# Reading a minibinder's interface with an EH domain-containing protein

An aspartate, a negative charge with a cysteine, a methionine and a tyrosine for neighbours, marks this helical site on an EH domain-containing protein from Rotaria sp. Silwood1. Every structure and outcome here is computed, so the verdicts come from modelling rather than experiment.

Target sequence: MFSRLLKPIVIPPSPLTSTIRSKYLQQFHLLVDVTKYGFMNGIQAKNILQQTGLSQMLLHQIGNLADHDKDDRLTPDEFVFAMHYCDIDGYKELQQHRQLLREQEKRVEREREERECKRELELQKQKQKDNQKHKKQMEFERQLKRERQMEQPKEEERRKLFEQRETARKEIEYKSRLEWERQHMQELTTQ

Starting binder, 65 residues: SEEEEEEEEERYYRKKAKEYKKIIKRLTKKVKKAKKAGDTKRVQKLATKLLAAEFKHRRVEAILA

In silico complex, binder last:
């Protein structure tokens, strides 16, 4: 799309041909009453050049270049040169403007691409951090599971041992009570 | 999109080129009429407008080229 604008338009400068000269002379004769005056006055010349749409600085330079005798008036020949310069400088100004727009668009596109690339890198880094965090969490949970699995049999063994001791103690106590009761009953009968 | 913006810009300048062409035609007829009538001041006013329109038309044509 913009590739058509990237190639310079190779248009040779329009030379001042007899056809172009005749055209500008015809325009001069419409603008100036040649029967009364042989020149265009400076006020009229400035007004006409302002209609071109070129910058005031450029118009001033064109007027100075065209006004060879520096009398602030334009002869037909000076008018022809002024109009020719306006066409040449207008074309160059358009070419420079299009070039600047193209360069600005390229810069904006490069900046957009850089921001997108940075954003993608940041997302990848965050993804890697999240994966590492998840991996560490899973390893920690696996460790806790192993510890519980090793601890459960030990707790069960301790609980069984405690129950065994309690049962044995109660049996000893019960047998001792039975032995005492048996001896007591024997004493009552003897007598 | 970029293609839609370029097509809109091209259509804008083509429309402008047609408008300037119509203005140039109208002003050329008015200049000829005023010249036949001998109205020198009116010829000068119209010729200035015609020159400006022709210059602007050439700039628009250069953009489209």
């Amino acid at each position: 799309m913009f590739s058509r604008l990237l190639k310079p338009i190779v248009i040779p400068p329009s030379p001042l041909t007899s056809t172009i000269r005749s055209k500008y002379l015809q325009q001069f004769h419409l603008l100036v009453d040649v029967t009364k005056y042989g020149f265009m006055n400076g006020i009229q010349a400035k007004n006409i050049l302002q209609q071109t749409g070129l910058s005031q600085m450029l118009l001033h330079q064109i007027g100075n270049l065209a006004d060879h005798d520096k009398d602030d008036r334009l002869t037909p020949d000076e008018f022809v040169f002024a109009m020719h310069y306006c066409d040449i400088d207008g074309y160059k100004e358009l070419q420079q403007h299009r070039q600047l727009l193209r360069e600005q668009e390229k810069r904006v596109e490069r900046e957009r691409e850089e921001r997108e690339c940075k954003r993608e890198l940041e997302l990848q880094k965050q993804k890697q951090k999240d994966n590492q965090k998840h991996k560490k969490q899973m390893e920690f949970e696996r460790q806790l599971k192993r510890e519980r699995q090793m601890e459960q049999p030990k707790e069960e063994e301790r609980r069984k041992l405690f129950e065994q001791r309690e049962t044995a103690r109660k049996e000893i106590e019960y047998k001792s009570r039975l032995e005492w009761e048996r001896q007591h009953m024997q004493e009552l009968t003897t007598q | 999109s970029e293609e839609e913006e370029e097509e809109e810009e091209e259509r804008y300048y083509r429309k402008k080129a047609k408008e300037y062409k119509k203005i140039i035609k109208r002003l050329t007829k008015k200049v000829k009429k005023a010249k036949k009538a001998g109205d020198t001041k009116r010829v000068q006013k119209l010729a200035t407008k015609l020159l400006a329109a022709e210059f602007k038309h050439r700039r628009v044509e250069a953009i489209l080229a």

The binder has two helices, and the second makes most of the starting contacts. Each mutant is built on, and compared with, the best design so far, called the working design. Swaps always refer to the binder.

## E2D and Q44E

Problem: What follows from shortening E2 in helix 1 and making Q44 acidic in helix 2?

Solution: Predicted binding is unchanged, and the working design stays. Originally, E2 touches target F2, while Q44 rests against target L31 and hydrogen-bonds to its backbone. The mutant cannot be placed reliably, so the fate of these contacts is unknown.

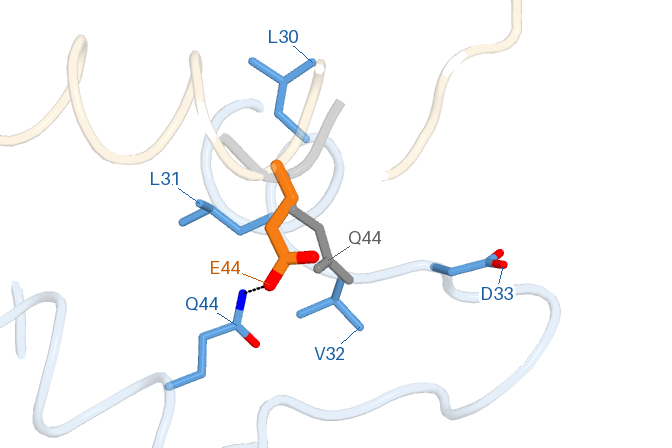
Q44E near target L30, L31 and D33, with the old side chain gray, the new one orange and target residues blue. Throughout, dashed lines are the polar contacts of just the one model drawn; some don't hold up in repeat predictions, and the text doesn't count them.

## E2R and A62V

Problem: How does the binder fare with a charge reversal at position 2 and valine near the end of helix 2?

Solution: Neither swap is kept, as predicted binding is unchanged. R2 loses the contact with target F2 and finds no steady partner, while V62 meets target Y91 just as alanine does. Elsewhere, binder T48 and F55 gain target I48 and L54, respectively, but binder R59 leaves target L94.

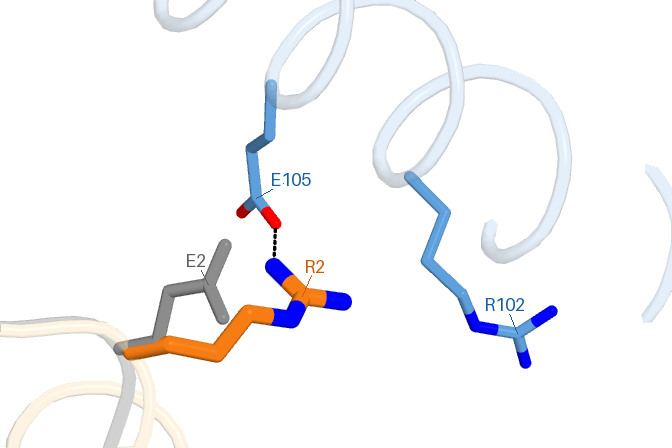
E2R beside target R102 and E105, with the old binder laid onto the new pose.

## A62L

Problem: What does leucine alone do at position 62?

Solution: It leaves predicted binding unchanged and is set aside. L62 still lies against target Y91, and binder F55 picks up target L54. The tyrosine apparently accepts small and larger aliphatic neighbours alike.

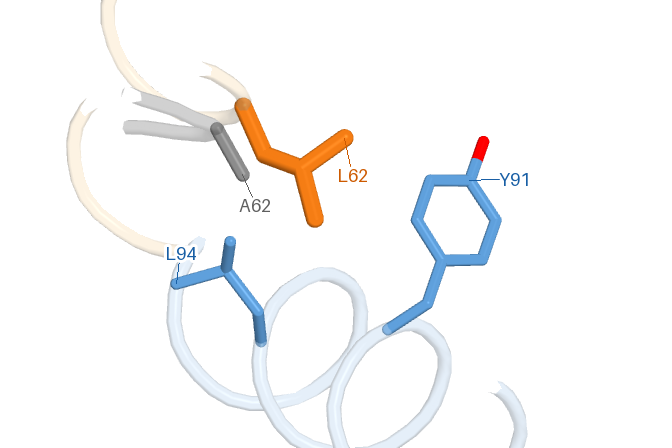
A62L beside target Y91 and L94.

## R59M and A65Q

Problem: What happens with methionine at position 59 in helix 2 and glutamine at the binder's tail?

Solution: The mutant is predicted to bind far better and becomes the working design. R59 touches target L94, whereas M59 settles against target D87, G90 and Y91. Glycine has no side chain, so a flexible, nonpolar methionine can plausibly lie close to the helix there. Binder T48 and F55 also gain target I48 and L54, though F55 loses D87. Position 65 has no steady contact before or after, making M59 the likelier cause, although it is not tested alone.

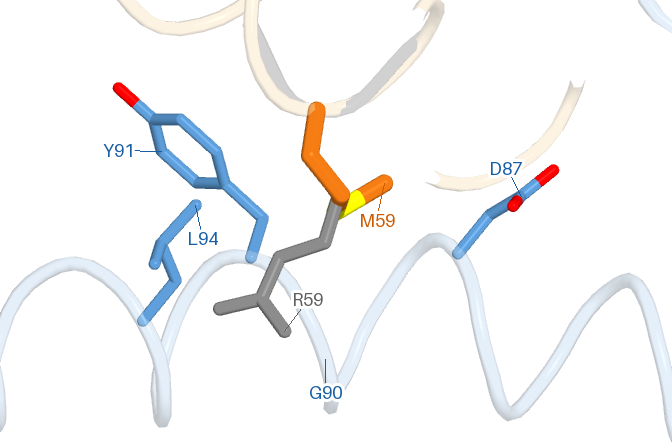
R59M among target D87, G90, Y91 and L94, with the old binder laid onto the new pose.

## A47M and R58L

Problem: How do two hydrophobic swaps in helix 2 affect the design?

Solution: They are predicted to weaken binding greatly and are dropped. In the working design, A47 nestles against target L30 and L31. Binder R58 leans on target Y24, hydrogen-bonds to it and forms a salt bridge with D87. Leucine can make neither polar bond, which may explain the loss, but the mutant's pose is too uncertain to show this.

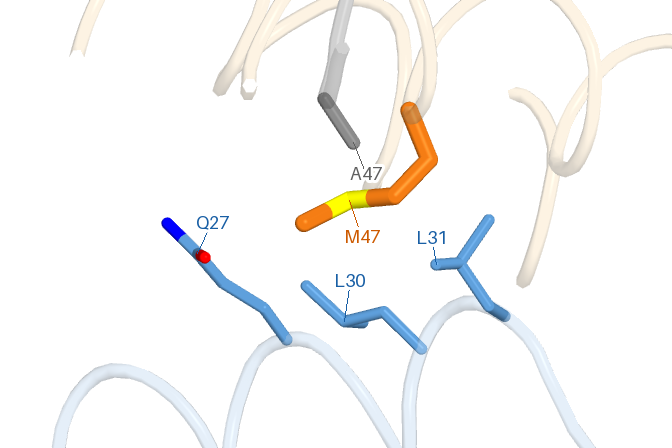
A47M beside target Q27, L30 and L31.

## E2Q, Q44Y, A52D and I63E

Problem: What comes of these swaps, one in helix 1 and three along helix 2?

Solution: Predicted binding is sharply reduced, so the working design stands. Beforehand, E2 pairs with target K106, Q44 bonds to target L31, A52 touches target Q51, and I63 lies against target L94 and R98. Putting acids at snug nonpolar positions could be costly, but without a trustworthy pose no single swap can be blamed.

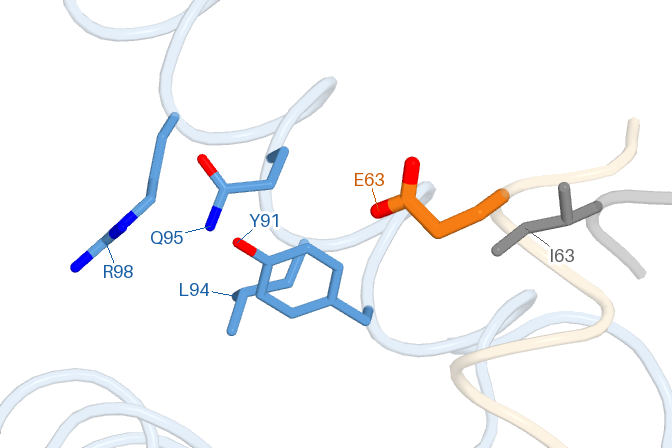
I63E near target Y91, L94 and R98.

## L51F

Problem: What is the effect of an aromatic ring in the middle of helix 2?

Solution: Predicted binding is unchanged, and leucine stays. L51 sits among target Q27, I48, F79 and M83. Phenylalanine retains I48 and M83 but trades the others for T52, while binder T48 loses target I48. This largely hydrophobic pocket seems to accommodate the ring without rewarding it.

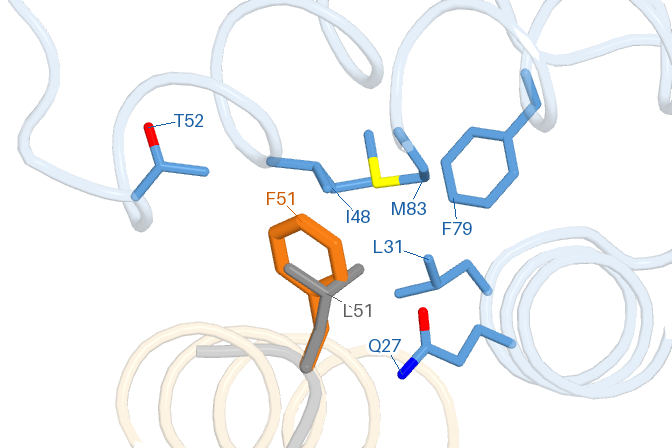
L51F among target Q27, I48, T52, F79 and M83.

## E5F

Problem: What happens when phenylalanine replaces a glutamate early in helix 1?

Solution: This swap is predicted to boost binding and is carried forward. E5 has no steady partner, but F5 lies against target L101, R102 and E105. Arginine and glutamate have hydrocarbon stems beneath their charged tips, and the ring probably benefits from covering these along with the leucine.

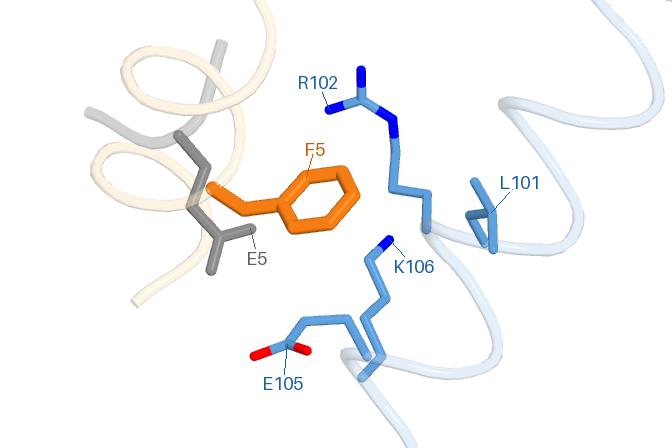
E5F against target L101, R102 and E105.

## E8R

Problem: How does a charge reversal one turn further along helix 1 fare?

Solution: Predicted binding is unchanged, so E8 remains. Glutamate makes no lasting contact here, whereas R8 forms a salt bridge with target E105. An exposed ion pair competes with water, which may be why it adds so little.

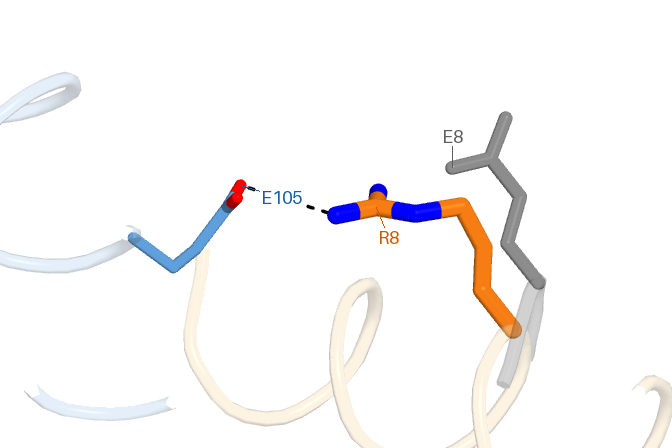
E8R beside target E105.

## F5Y and A47M

Problem: What results from adding a hydroxyl at position 5 and lengthening residue 47?

Solution: The pair leaves predicted binding unchanged and is not adopted. Y5 keeps target R102 and E105 but loses L101, while M47 adds target Q27 to L30 and L31. Other contacts shuffle, with binder E2 gaining a salt bridge to target R102 as binder E9 loses one. Since methionine is tolerated here, R58L becomes the likelier culprit in the earlier A47M and R58L mutant.

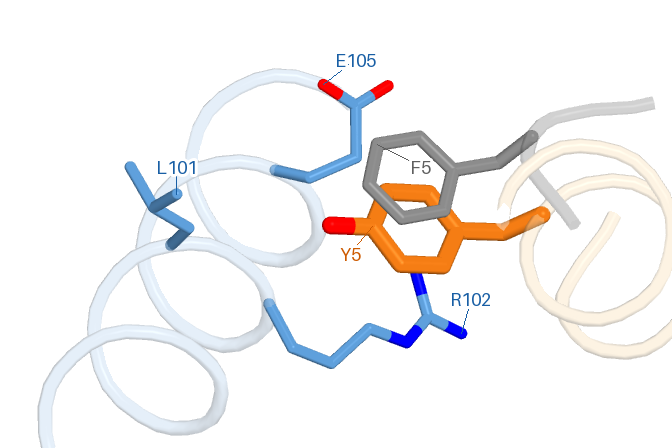
F5Y beside target L101, R102 and E105.

## E2D, V43Q, E54Y and M59A

Problem: How does the design respond to shorter residues at 2 and 59 and larger ones at 43 and 54?

Solution: It is predicted to bind much worse, and the swaps are discarded. D2 loses the salt bridge to target K106, and A59 only grazes target Y91 and L94, giving up methionine's fit over D87 and G90. Y54 rests on target K23 and Y24, replacing a salt bridge to K23 and a hydrogen bond to Q27. Binder R58 also loses target Y24. Q43 gains a hydrogen bond to the backbone of target L30, which valine merely brushes, but the combined losses apparently dominate.

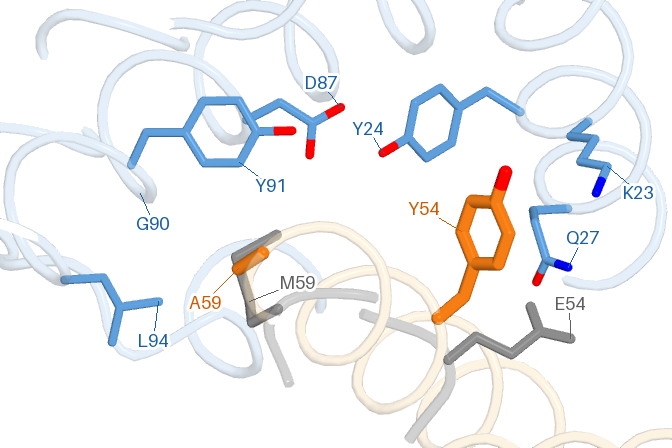
M59A and E54Y, with target K23, Y24, Q27, D87, G90 and Y91.

## E2Q, Q44L, R58Y and I63S

Problem: What follows when positions 2, 44, 58 and 63 change together?

Solution: The set is predicted to diminish binding severely and is not kept. It removes E2's charge near target K106, Q44's hydrogen-bonding group at target L31, R58's charge beside target D87 and I63's bulk against target L94 and R98. No dependable pose emerges. Both mutants lacking R58 fare badly, as do both lacking I63, though neither position is tested alone.

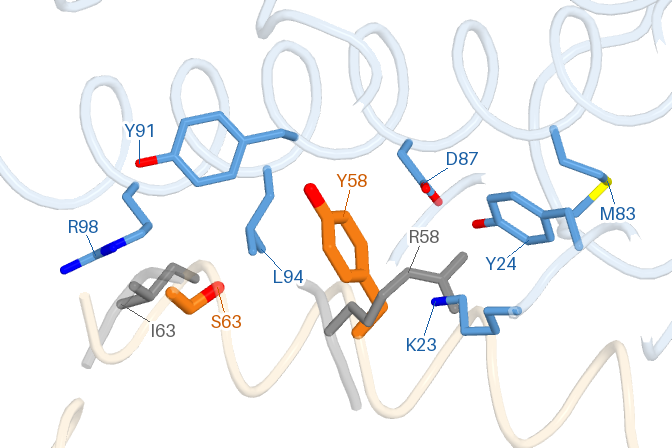
R58Y and I63S, with target Y24, D87, L94 and R98.

## E9H and K35Q

Problem: What happens when two charged residues of helix 1 become largely neutral?

Solution: Predicted binding is reduced, and the working design stays. E9 forms salt bridges with target R98 and R102, whereas H9 only skims L101. Q35 retains little of lysine's contact with target L30. Binder E6 picks up target R98, but binder Y13 loses it, and E2 parts from target K106. An acid facing the arginines probably helps, although K35Q may share the blame.

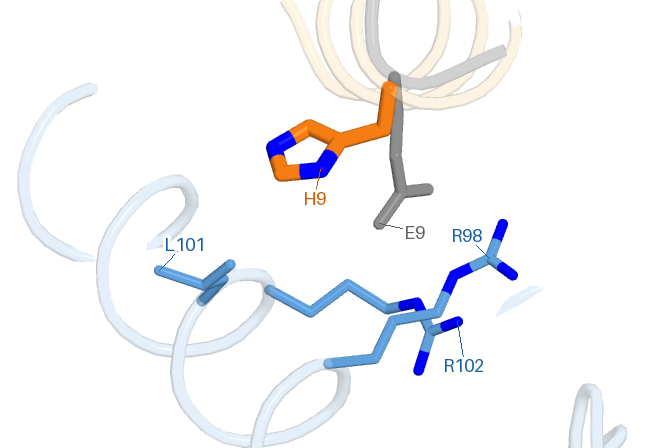
E9H near target R98, L101 and R102.

## E2W, Q44W, T48M and A62L

Problem: How does the binder fare with larger hydrophobic residues on both helices?

Solution: These swaps are predicted to strengthen binding, and all enter the working design. W2 exchanges the salt bridge to target K106 for broad contact with R102, E105 and K106. W44 gives up target L31 for V34. M48 extends threonine's contact with target I48 to N47 and Q51, and L62 stays on target Y91. Added surface coverage plausibly outweighs the lost bonds and the loosening of binder L51 and F55 from target F79 and L54. Credit cannot be divided, though A62L alone made no difference earlier.

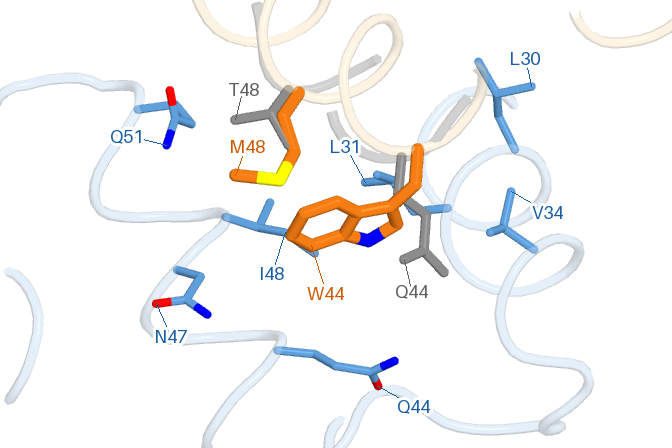
T48M and Q44W, with target L31, V34, N47, I48 and Q51.

## V31Q and F55L

Problem: What do a polar residue at 31 in helix 1 and leucine at 55 in helix 2 bring?

Solution: The mutant is predicted to bind far worse and is set aside. V31 normally touches target L30, and F55 spans target T52, C86 and D87. Glutamine may suit the leucine poorly, and leucine may underfill the ring's space, but the mutant's placement is too doubtful to confirm either idea.

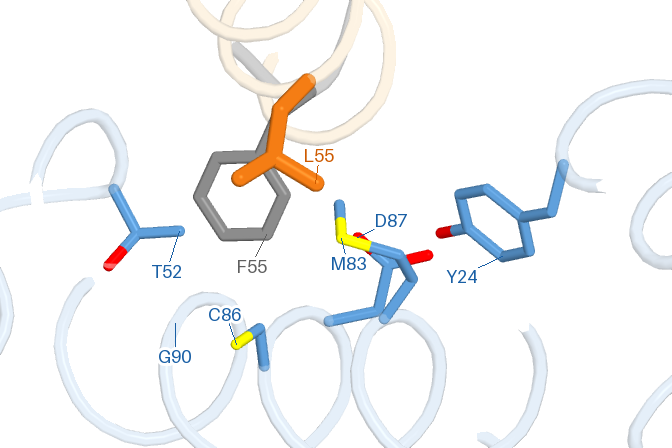
F55L near target T52, M83, C86 and D87.

## W2E, I23T, W44Q and M59R

Problem: What happens when three starting residues return, along with threonine at 23 in helix 1?

Solution: Predicted binding is greatly reduced, so the working design stands. E2 only brushes target L6 and K106, abandoning the tryptophan's patch. Q44 regains its hydrogen bond to target L31 but loses V34. R59 touches target G90 and L94 while losing D87 and Y91. Position 23 has no steady contact either way, so the reversions probably account for the drop.

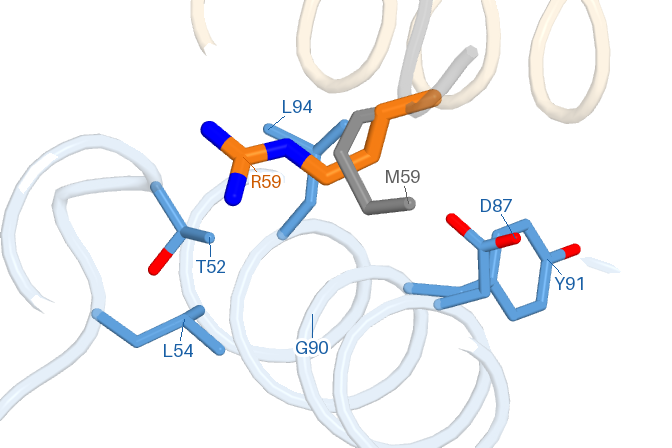
M59R among target D87, G90, Y91 and L94.

## The final design

The best design carries E2W, E5F, Q44W, T48M, R59M, A62L and A65Q. It is predicted to bind far better than the start, with a confidently modelled interface.

Final sequence: SWEEFEEEEERYYRKKAKEYKKIIKRLTKKVKKAKKAGDTKRVWKLAMKLLAAEFKHRMVELILQ

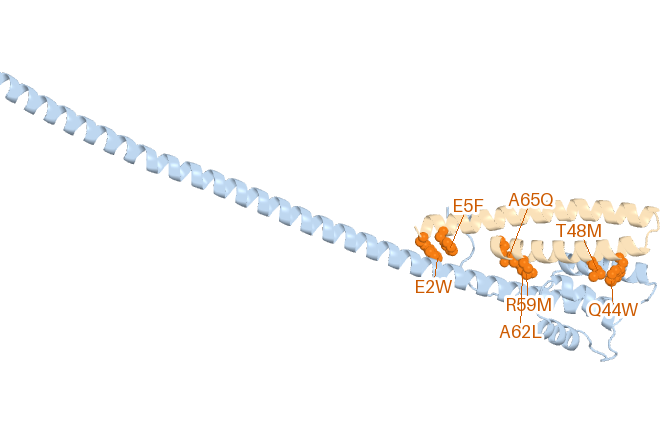
The final complex, with the target pale blue, the binder pale orange and side chains that differ from the start as orange spheres.

## What this target wants

The predictions favor a mostly hydrophobic face on binder helix 2: M48 against target N47, I48 and Q51, leucine or phenylalanine at 51 by target I48 and M83, F55 by target C86, M59 over target G90 and Y91, and I63 on target L94. At the edges, binder V31 and W44 cover target L30 and V34. Binder R58 supplies polar links to target Y24 and D87, and E54 to Q27.

On helix 1, they favor aromatic residues at 2 and 5 across target R102 and E105, and an acid at 9 facing R98 and R102. F5 has the only gain shown by a lone swap, so the other preferences rest on contacts and grouped changes.

Extra bulk at 47, 51 or 62, or a salt bridge from 8, offers no evident predicted gain. The changes to avoid are those seen in mutants with weaker predicted binding: removing R58 or E9, shrinking F55, shortening or charging M59, and making V31 or I63 polar.